# Mutating a nanobody against the exodeoxyribonuclease 7 small subunit

The target is the bacterial exodeoxyribonuclease 7 small subunit.

Target sequence: MAKKTYEDSVKRLEDIVSALERGDASLDESLKLFEEGTKLVSFCNEYLDKAQTKIKELSELEKENEDE

Starting nanobody, numbered sequentially along the chain: QVQLVESGGGSVQAGGSLRLSCAASGQTFSIKAMGWFRQAPGKEREGVAALLTVFRQTYYADSVKGRFTVSLDNAKNTVYLQMNSLKPEDTALYYCAAATKLSFLLLPAEVYDYWGQGTQVTVSA

Backbone model:
């Protein structure tokens, strides 16, 4: 599978933000950039939420396996 | 350089509301996120609320979810913190902060480059 990384998404978001801030894109192009950016923001937030949940689960399993 | 000026602090009874403002000036085009922090005497500074300036995605500490709302008036380069249902434990010096790099972990203080001098909020029982 093509692993879309969190880092790739953040880098694309930086490019999108820069393009929107320049303000010289057409309305149509700006709407497309904003739509793409909104989806990437949702992906990044979801990815971090899932990663945090996974880390907590693994940390608790490791504590059980390391019973003294 | 970016300068941040907070206002709107004051004293209020528990259950009341306050609205803080933070006006940004200078090279405001470089700002990617703005956030609110607070520090009570004897405690460490903590992140309260933040948002991404372009996409307006918001972030809140668990202790304030449902009670505080962060928003941005882009035309005025001003971020607001609407604080409702205030509790004595919300008493603190509230700081505005701005970041020039994009991040999705916006409650840690270390991502912010610019800081205001703070505005006091006091909530009496």
């Amino acid at each position: 599978m093509a692993k879309k990384t969190y880092e790739d998404s953040v880098k694309r978001l930086e490019d999108i933000v820069s393009a929107l801030e320049r303000g010289d894109a057409s309305l149509d192009e700006s709407l497309k950039l904003f739509e793409e950016g909104t989806k990437l923001v949702s992906f990044c937030n979801e990815y971090l939420d899932k990663a945090q949940t996974k880390i907590k689960e693994l940390s608790e399993l490791e504590k059980e396996n390391e019973d003294e | 350089q970016v300068q941040l000026v907070e206002s709107g602090g004051g004293s209020v009874q528990a259950g009341g509301s306050l609205r803080l403002s933070c006006a940004a000036s200078g090279q405001t085009f470089s700002i990617k996120a703005m956030g609110w922090f607070r520090q009570a005497p004897g405690k460490e500074r903590e992140g309260v609320a933040a948002l991404l300036t372009v996409f307006r995605q918001t972030y809140y500490a668990d202790s304030v979810k449902g009670r505080f709302t962060v928003s941005l008036d882009n035309a005025k380069n001003t971020v607001y913190l609407q604080m409702n249902s205030l509790k004595p434990e919300d008493t603190a010096l509230y700081y505005c902060a701005a970041a020039t790099k994009l991040s999705f972990l916006l409650l840690p203080a270390e991502v912010y480059d610019y800081w205001g001098q703070g505005t006091q909020v006091t909530v009496s029982a």

Every structure and binding effect described here is computed, and none is measured.

## Round 1: p.Phe29Tyr and p.Val54Trp

The nanobody's Phe29, in CDR1, only grazes the target's Glu21, while Val54, in CDR2, rests on target Val17. What do tyrosine at 29 and tryptophan at 54 do?

Prediction: The pair scores level with the starting design, which remains the running best. Tyr29 still just brushes Glu21. Trp54 spreads over target Val17, Leu20, Glu21 and Phe34, so there seems to be room for a large ring, though the pair gains nothing overall.

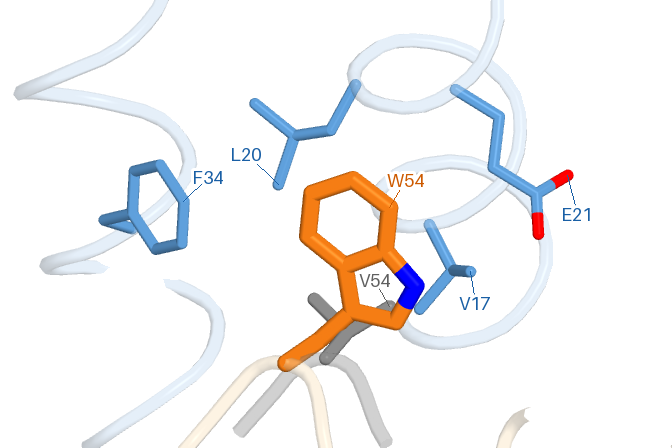
p.Val54Trp beside target Val17, Leu20, Glu21 and Phe34, with the old side chain gray, the new one orange and target residues blue. Here and below, any dashes link polar atoms that lie close in one sampled model; the description keeps to bonds found in a majority of the models.

## Round 2: p.Phe55Leu

The nanobody's Phe55, in CDR2, lies against target Leu13, Val17, Phe34, Gly37 and Val41. How does leucine compare?

Prediction: It scores below the running best and is dropped. No reliable binding pose emerges. Leucine is hydrophobic too, but may cover this broad nonpolar patch less well in this design.

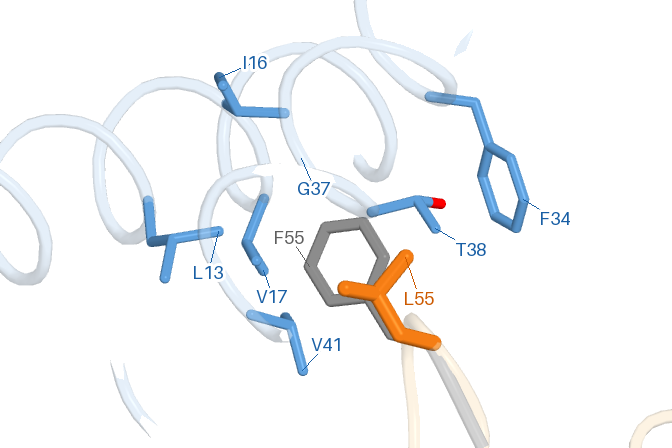
p.Phe55Leu overlaid on the earlier pose, near target Leu13, Val17, Phe34, Gly37 and Val41.

## Round 3: p.Phe104Leu

In CDR3, the nanobody's Phe104 touches target Tyr6, Val10, Leu13, Val41 and Cys44. What happens with leucine here?

Prediction: The mutant scores above the starting design and becomes the running best. Leu104 keeps only Cys44, and the nanobody's Gln57 stops packing against target Asn45. These lost contacts do not explain the gain; perhaps a smaller hydrophobic side chain lets the loop settle more easily.

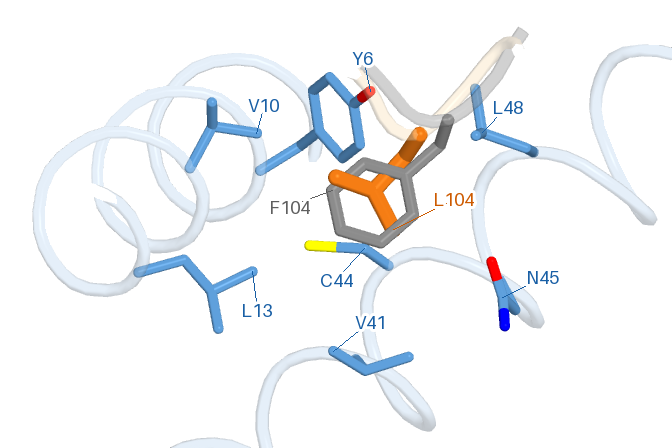
p.Phe104Leu among target Tyr6, Val10, Leu13, Val41 and Cys44.

## Round 4: p.Gln57Asp and p.Leu105Asn

The nanobody's Gln57, in CDR2, leans on target Val41, and Leu105, in CDR3, on target Leu48. How do aspartate and asparagine fare?

Prediction: Far below the running best, with no dependable pose, so neither is kept. A charge beside valine and an amide beside leucine could each be costly, since polar groups give up water without finding a partner.

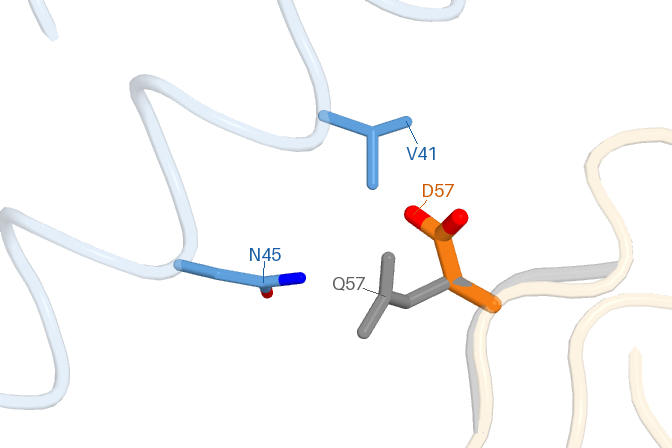
p.Gln57Asp overlaid on the earlier pose, beside target Val41 and Asn45.

## Round 5: p.Phe55Leu

The nanobody's Phe55 still spans target Leu13, Val17, Phe34, Gly37 and Val41. What does leucine do now that Leu104 is present?

Prediction: This version scores far below the running best and is discarded. Its placement on the target is again uncertain. Leu104 evidently does not make up for removing the ring at 55.

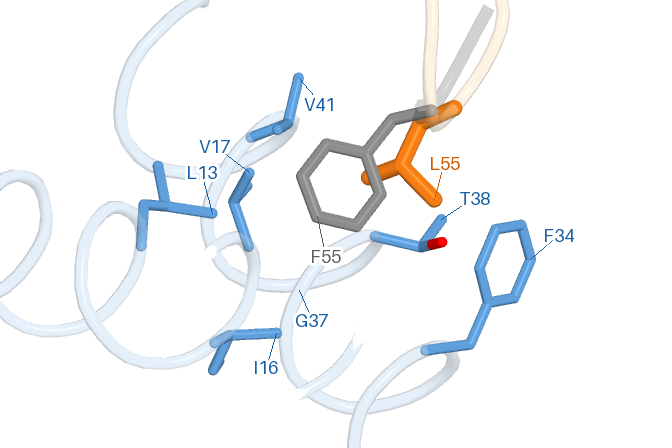
p.Phe55Leu superimposed on the earlier pose, facing target Leu13, Val17, Phe34, Gly37 and Val41.

## Round 6: p.Lys32His and p.Leu104Ser

The nanobody's Lys32, in CDR1, touches target Val17 and forms a salt bridge with Glu21. Leu104 sits against target Cys44. What follows from histidine at 32 and serine at 104?

Prediction: The pair scores well below the running best and is set aside, lacking a convincing pose. Histidine is shorter than lysine and mostly uncharged, while serine offers little nonpolar surface. Either change could be responsible.

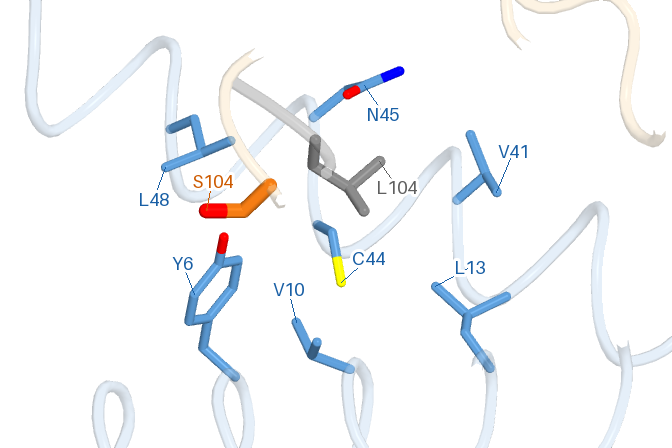
p.Leu104Ser overlaid on the earlier pose, near target Val10, Leu13, Val41 and Cys44.

## Round 7: p.Leu102Phe

The nanobody's Leu102, in CDR3, meets target Leu13 and Glu14. Does phenylalanine change anything?

Prediction: It scores about even with the running best, so Leu102 stays. Phe102 keeps both neighbors and reaches target Val17, while the nanobody's Lys32 adds packing against Glu21. The site appears to accept either hydrophobic residue.

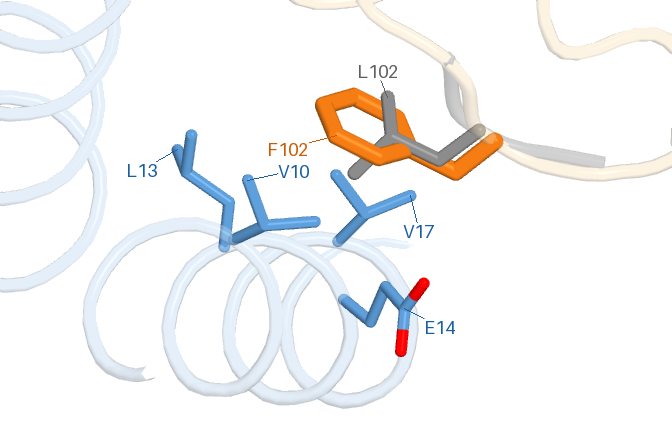
p.Leu102Phe beside target Val10, Leu13, Glu14 and Val17.

## Round 8: p.Gln57Tyr and p.Tyr59Ser

The nanobody's Gln57 contacts target Val41. Nearby in CDR2, Tyr59 lies against target Asn45 and hydrogen-bonds to it. What comes of tyrosine at 57 and serine at 59?

Prediction: The combination scores below the running best and is not adopted. Its pose is uncertain. Serine is probably too short to reach Asn45 as tyrosine does, although crowding from Tyr57 could also matter.

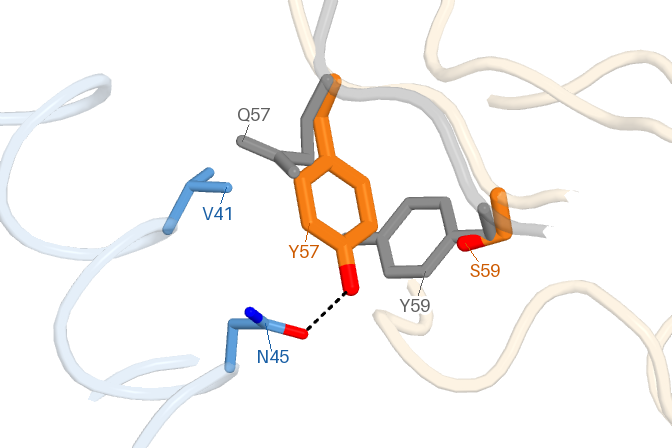
p.Gln57Tyr and p.Tyr59Ser with target Val41 and Asn45.

## Round 9: p.Phe55Ser and p.Leu102Phe

The nanobody's Phe55 covers the patch around target Val17 and Phe34, and Leu102 touches target Leu13 and Glu14. How does serine at 55 combine with phenylalanine at 102?

Prediction: The result falls far below the running best, which stands. No trustworthy pose is found. Phe102 alone was neutral, so suspicion falls on Ser55, which is small and polar for such a greasy site.

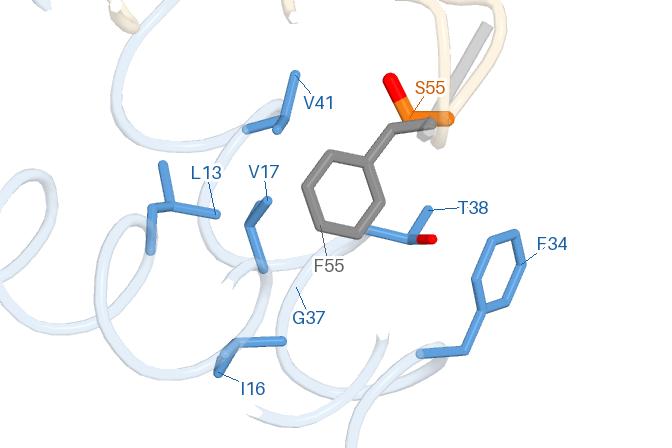
p.Phe55Ser overlaid on the earlier pose, near target Leu13, Val17, Phe34, Gly37 and Val41.

## Round 10: p.Lys101Arg

The nanobody's Lys101, in CDR3, has no lasting contact with the target. What does arginine do there?

Prediction: The mutant scores on a par with the running best and is not retained. Arg101 makes no persistent contact either, and preserving the positive charge probably leaves little changed.

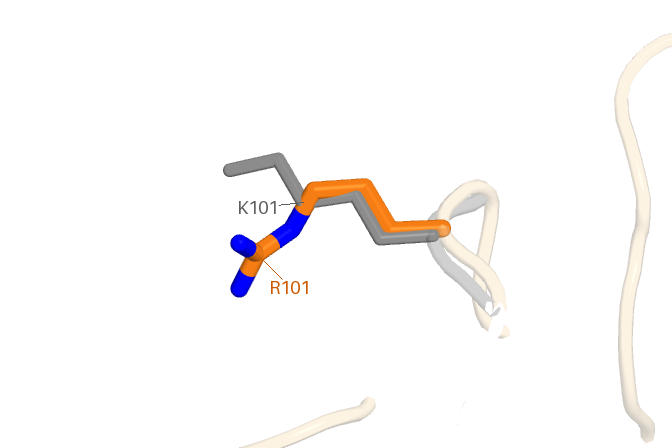
p.Lys101Arg, with no target residue close enough to draw.

## Round 11: p.Phe55Leu and p.Pro108Arg

The nanobody's Phe55 contacts target Leu13, Val17, Phe34, Gly37 and Val41, whereas Pro108, in CDR3, has no regular target partner. What about leucine at 55 with arginine at 108?

Prediction: Together they score above the running best, and both join Leu104 in the new one. Leu55 holds target Val17, Phe34 and Gly37. The nanobody's Val54 gains Leu20 and Glu21, while Lys32 loses Val17.

Arg108 is the only difference from round 5, so it matters alongside Leu55, yet it has no consistent target contact. Replacing a rigid proline might reshape CDR3, or the added charge might suit this acidic target. Arg108 is not tested alone.

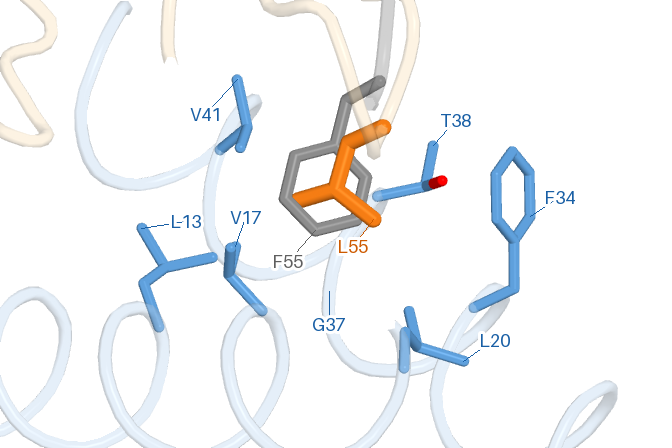
p.Phe55Leu near target Val17, Leu20, Phe34 and Gly37.

## Round 12: p.Leu102Asn

The nanobody's Leu102 rests against target Leu13 and Glu14. How does asparagine, similar in size but polar, perform?

Prediction: It scores far below the running best and is dropped, with no credible pose. Since leucine and phenylalanine are both tolerated, this position probably needs nonpolar surface against Leu13.

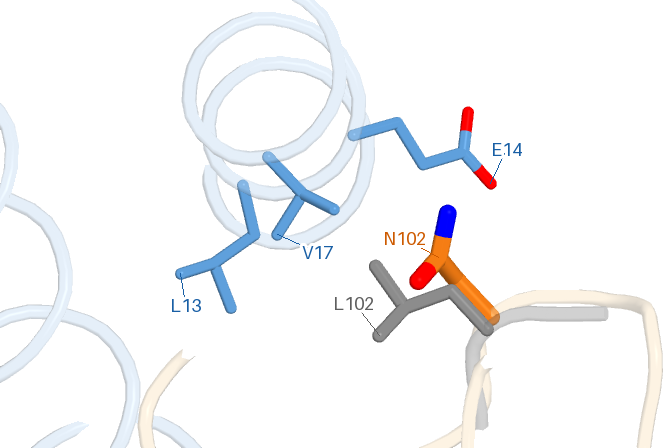
p.Leu102Asn beside target Leu13, Glu14 and Val17.

## Round 13: p.Leu55Val

The nanobody's Leu55 touches target Val17, Phe34 and Gly37. What is the effect of valine?

Prediction: Valine scores a long way below the running best, so leucine stays. The complex has no well-defined pose. Shorter and branched next to the backbone, valine may fail to reach the surface exposed by Gly37, which has no side chain.

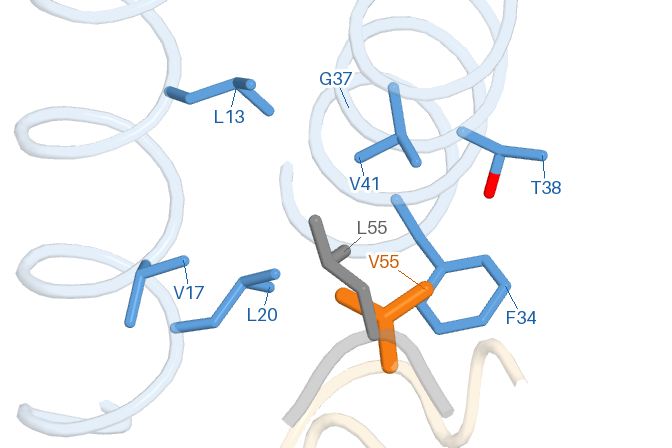
p.Leu55Val overlaid on the earlier pose, near target Val17, Phe34 and Gly37.

## Round 14: p.Leu55Ile and p.Leu104His

The nanobody's Leu55 sits on target Val17, Phe34 and Gly37, and Leu104 on target Cys44. Where do isoleucine at 55 and histidine at 104 lead?

Prediction: Far below the running best, without a reliable pose, and both are discarded. Isoleucine shares valine's early branching, and histidine brings a polar ring to a largely nonpolar site. Their effects cannot be separated.

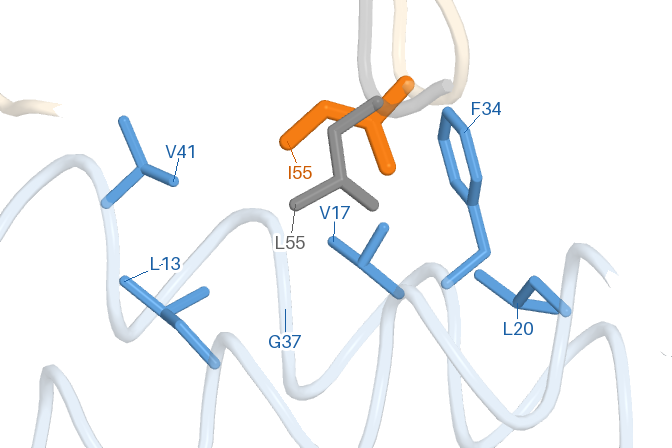
p.Leu55Ile overlaid on the earlier pose, near target Val17, Phe34 and Gly37.

## Round 15: p.Gln57Thr and p.Leu102Phe

The nanobody's Gln57 lies against target Val41, and Leu102 against target Leu13 and Glu14. How do threonine at 57 and phenylalanine at 102 work together?

Prediction: This pair scores above the running best and replaces it. Thr57 keeps Val41, which its methyl group may suit, and Phe102 extends to Val17. Phe102 was neutral earlier, but the design has since changed, so neither mutation can claim the gain alone.

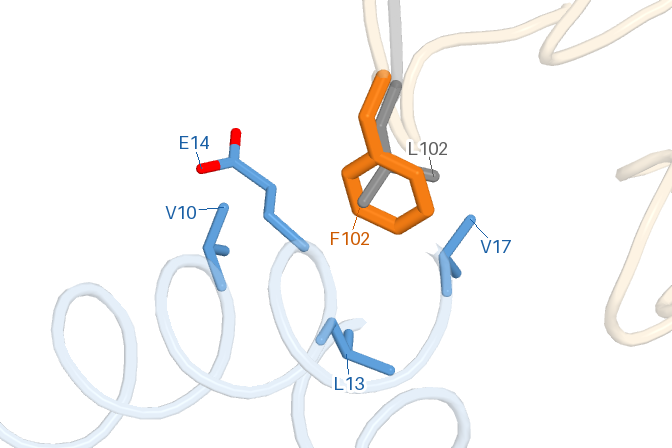
p.Leu102Phe next to target Val10, Leu13, Glu14 and Val17.

## Round 16: p.Leu55Phe and p.Phe102Leu

The nanobody's Leu55 contacts target Val17, Phe34 and Gly37, while Phe102 contacts Leu13, Glu14 and Val17. What if both return to their starting residues?

Prediction: The double reversion scores below the running best and is not kept. Phe55 adds target Leu13, Ile16 and Val41, but Leu102 gives up Val17, and the nanobody's Leu104 loses a contact it had with Val41. These neighbors share one surface, so where the ring sits may matter more than how much it touches.

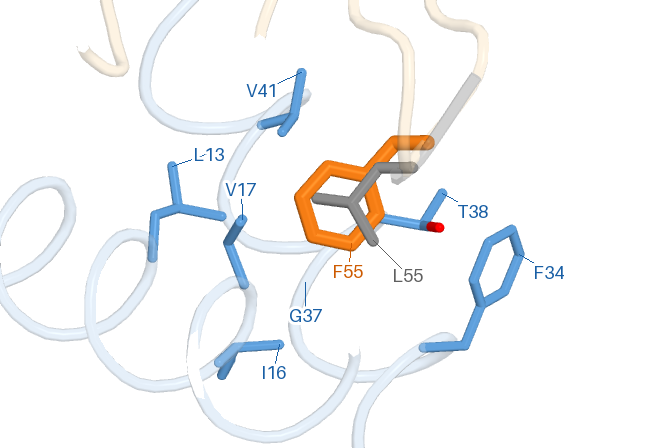
p.Leu55Phe among target Leu13, Ile16, Val17, Phe34, Gly37 and Val41.

## The overall best design

The round 15 design, carrying p.Phe55Leu, p.Gln57Thr, p.Leu102Phe, p.Phe104Leu and p.Pro108Arg, scores far above the start. Its interface is predicted with moderate confidence.

Final sequence: QVQLVESGGGSVQAGGSLRLSCAASGQTFSIKAMGWFRQAPGKEREGVAALLTVLRTTYYADSVKGRFTVSLDNAKNTVYLQMNSLKPEDTALYYCAAATKFSLLLLRAEVYDYWGQGTQVTVSA

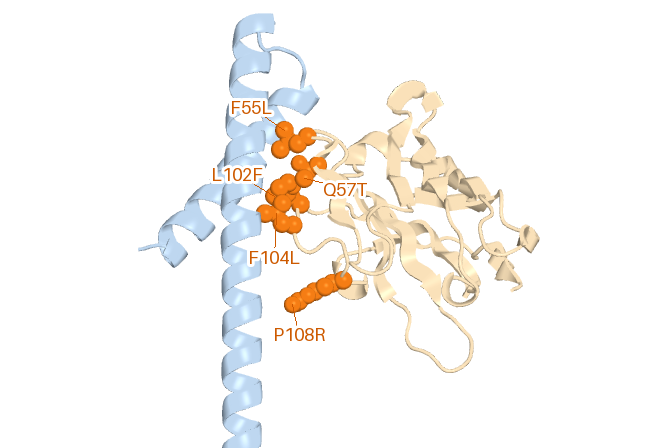
The final complex, with the target pale blue, the nanobody pale orange and side chains that differ from the start as orange spheres.

## What this target wants from a binder

The predictions favor hydrophobic side chains fitted to the target's helices. Nanobody position 55 covers target Val17, Phe34 and Gly37, with leucine favored over the original phenylalanine only in combination with Arg108. Position 102 takes leucine or phenylalanine against Leu13 and Glu14, and position 104 prefers leucine to phenylalanine near Val41 and Cys44.

Around this core, the best model places the nanobody's Val54 on target Val17, Leu20 and Glu21, Thr57 on Val41, and Leu105 on Leu48. It retains Lys32's salt bridge to Glu21 and Tyr59's hydrogen bond to Asn45, though neither is tested in isolation.

The predictions argue most directly against valine at 55 and asparagine at 102. Paired mutations also caution against serine or isoleucine at 55, aspartate or tyrosine at 57, and polar residues at 104 or 105. Extra contacts alone are a poor guide to predicted binding here, so each side chain is best judged together with the rest of the design.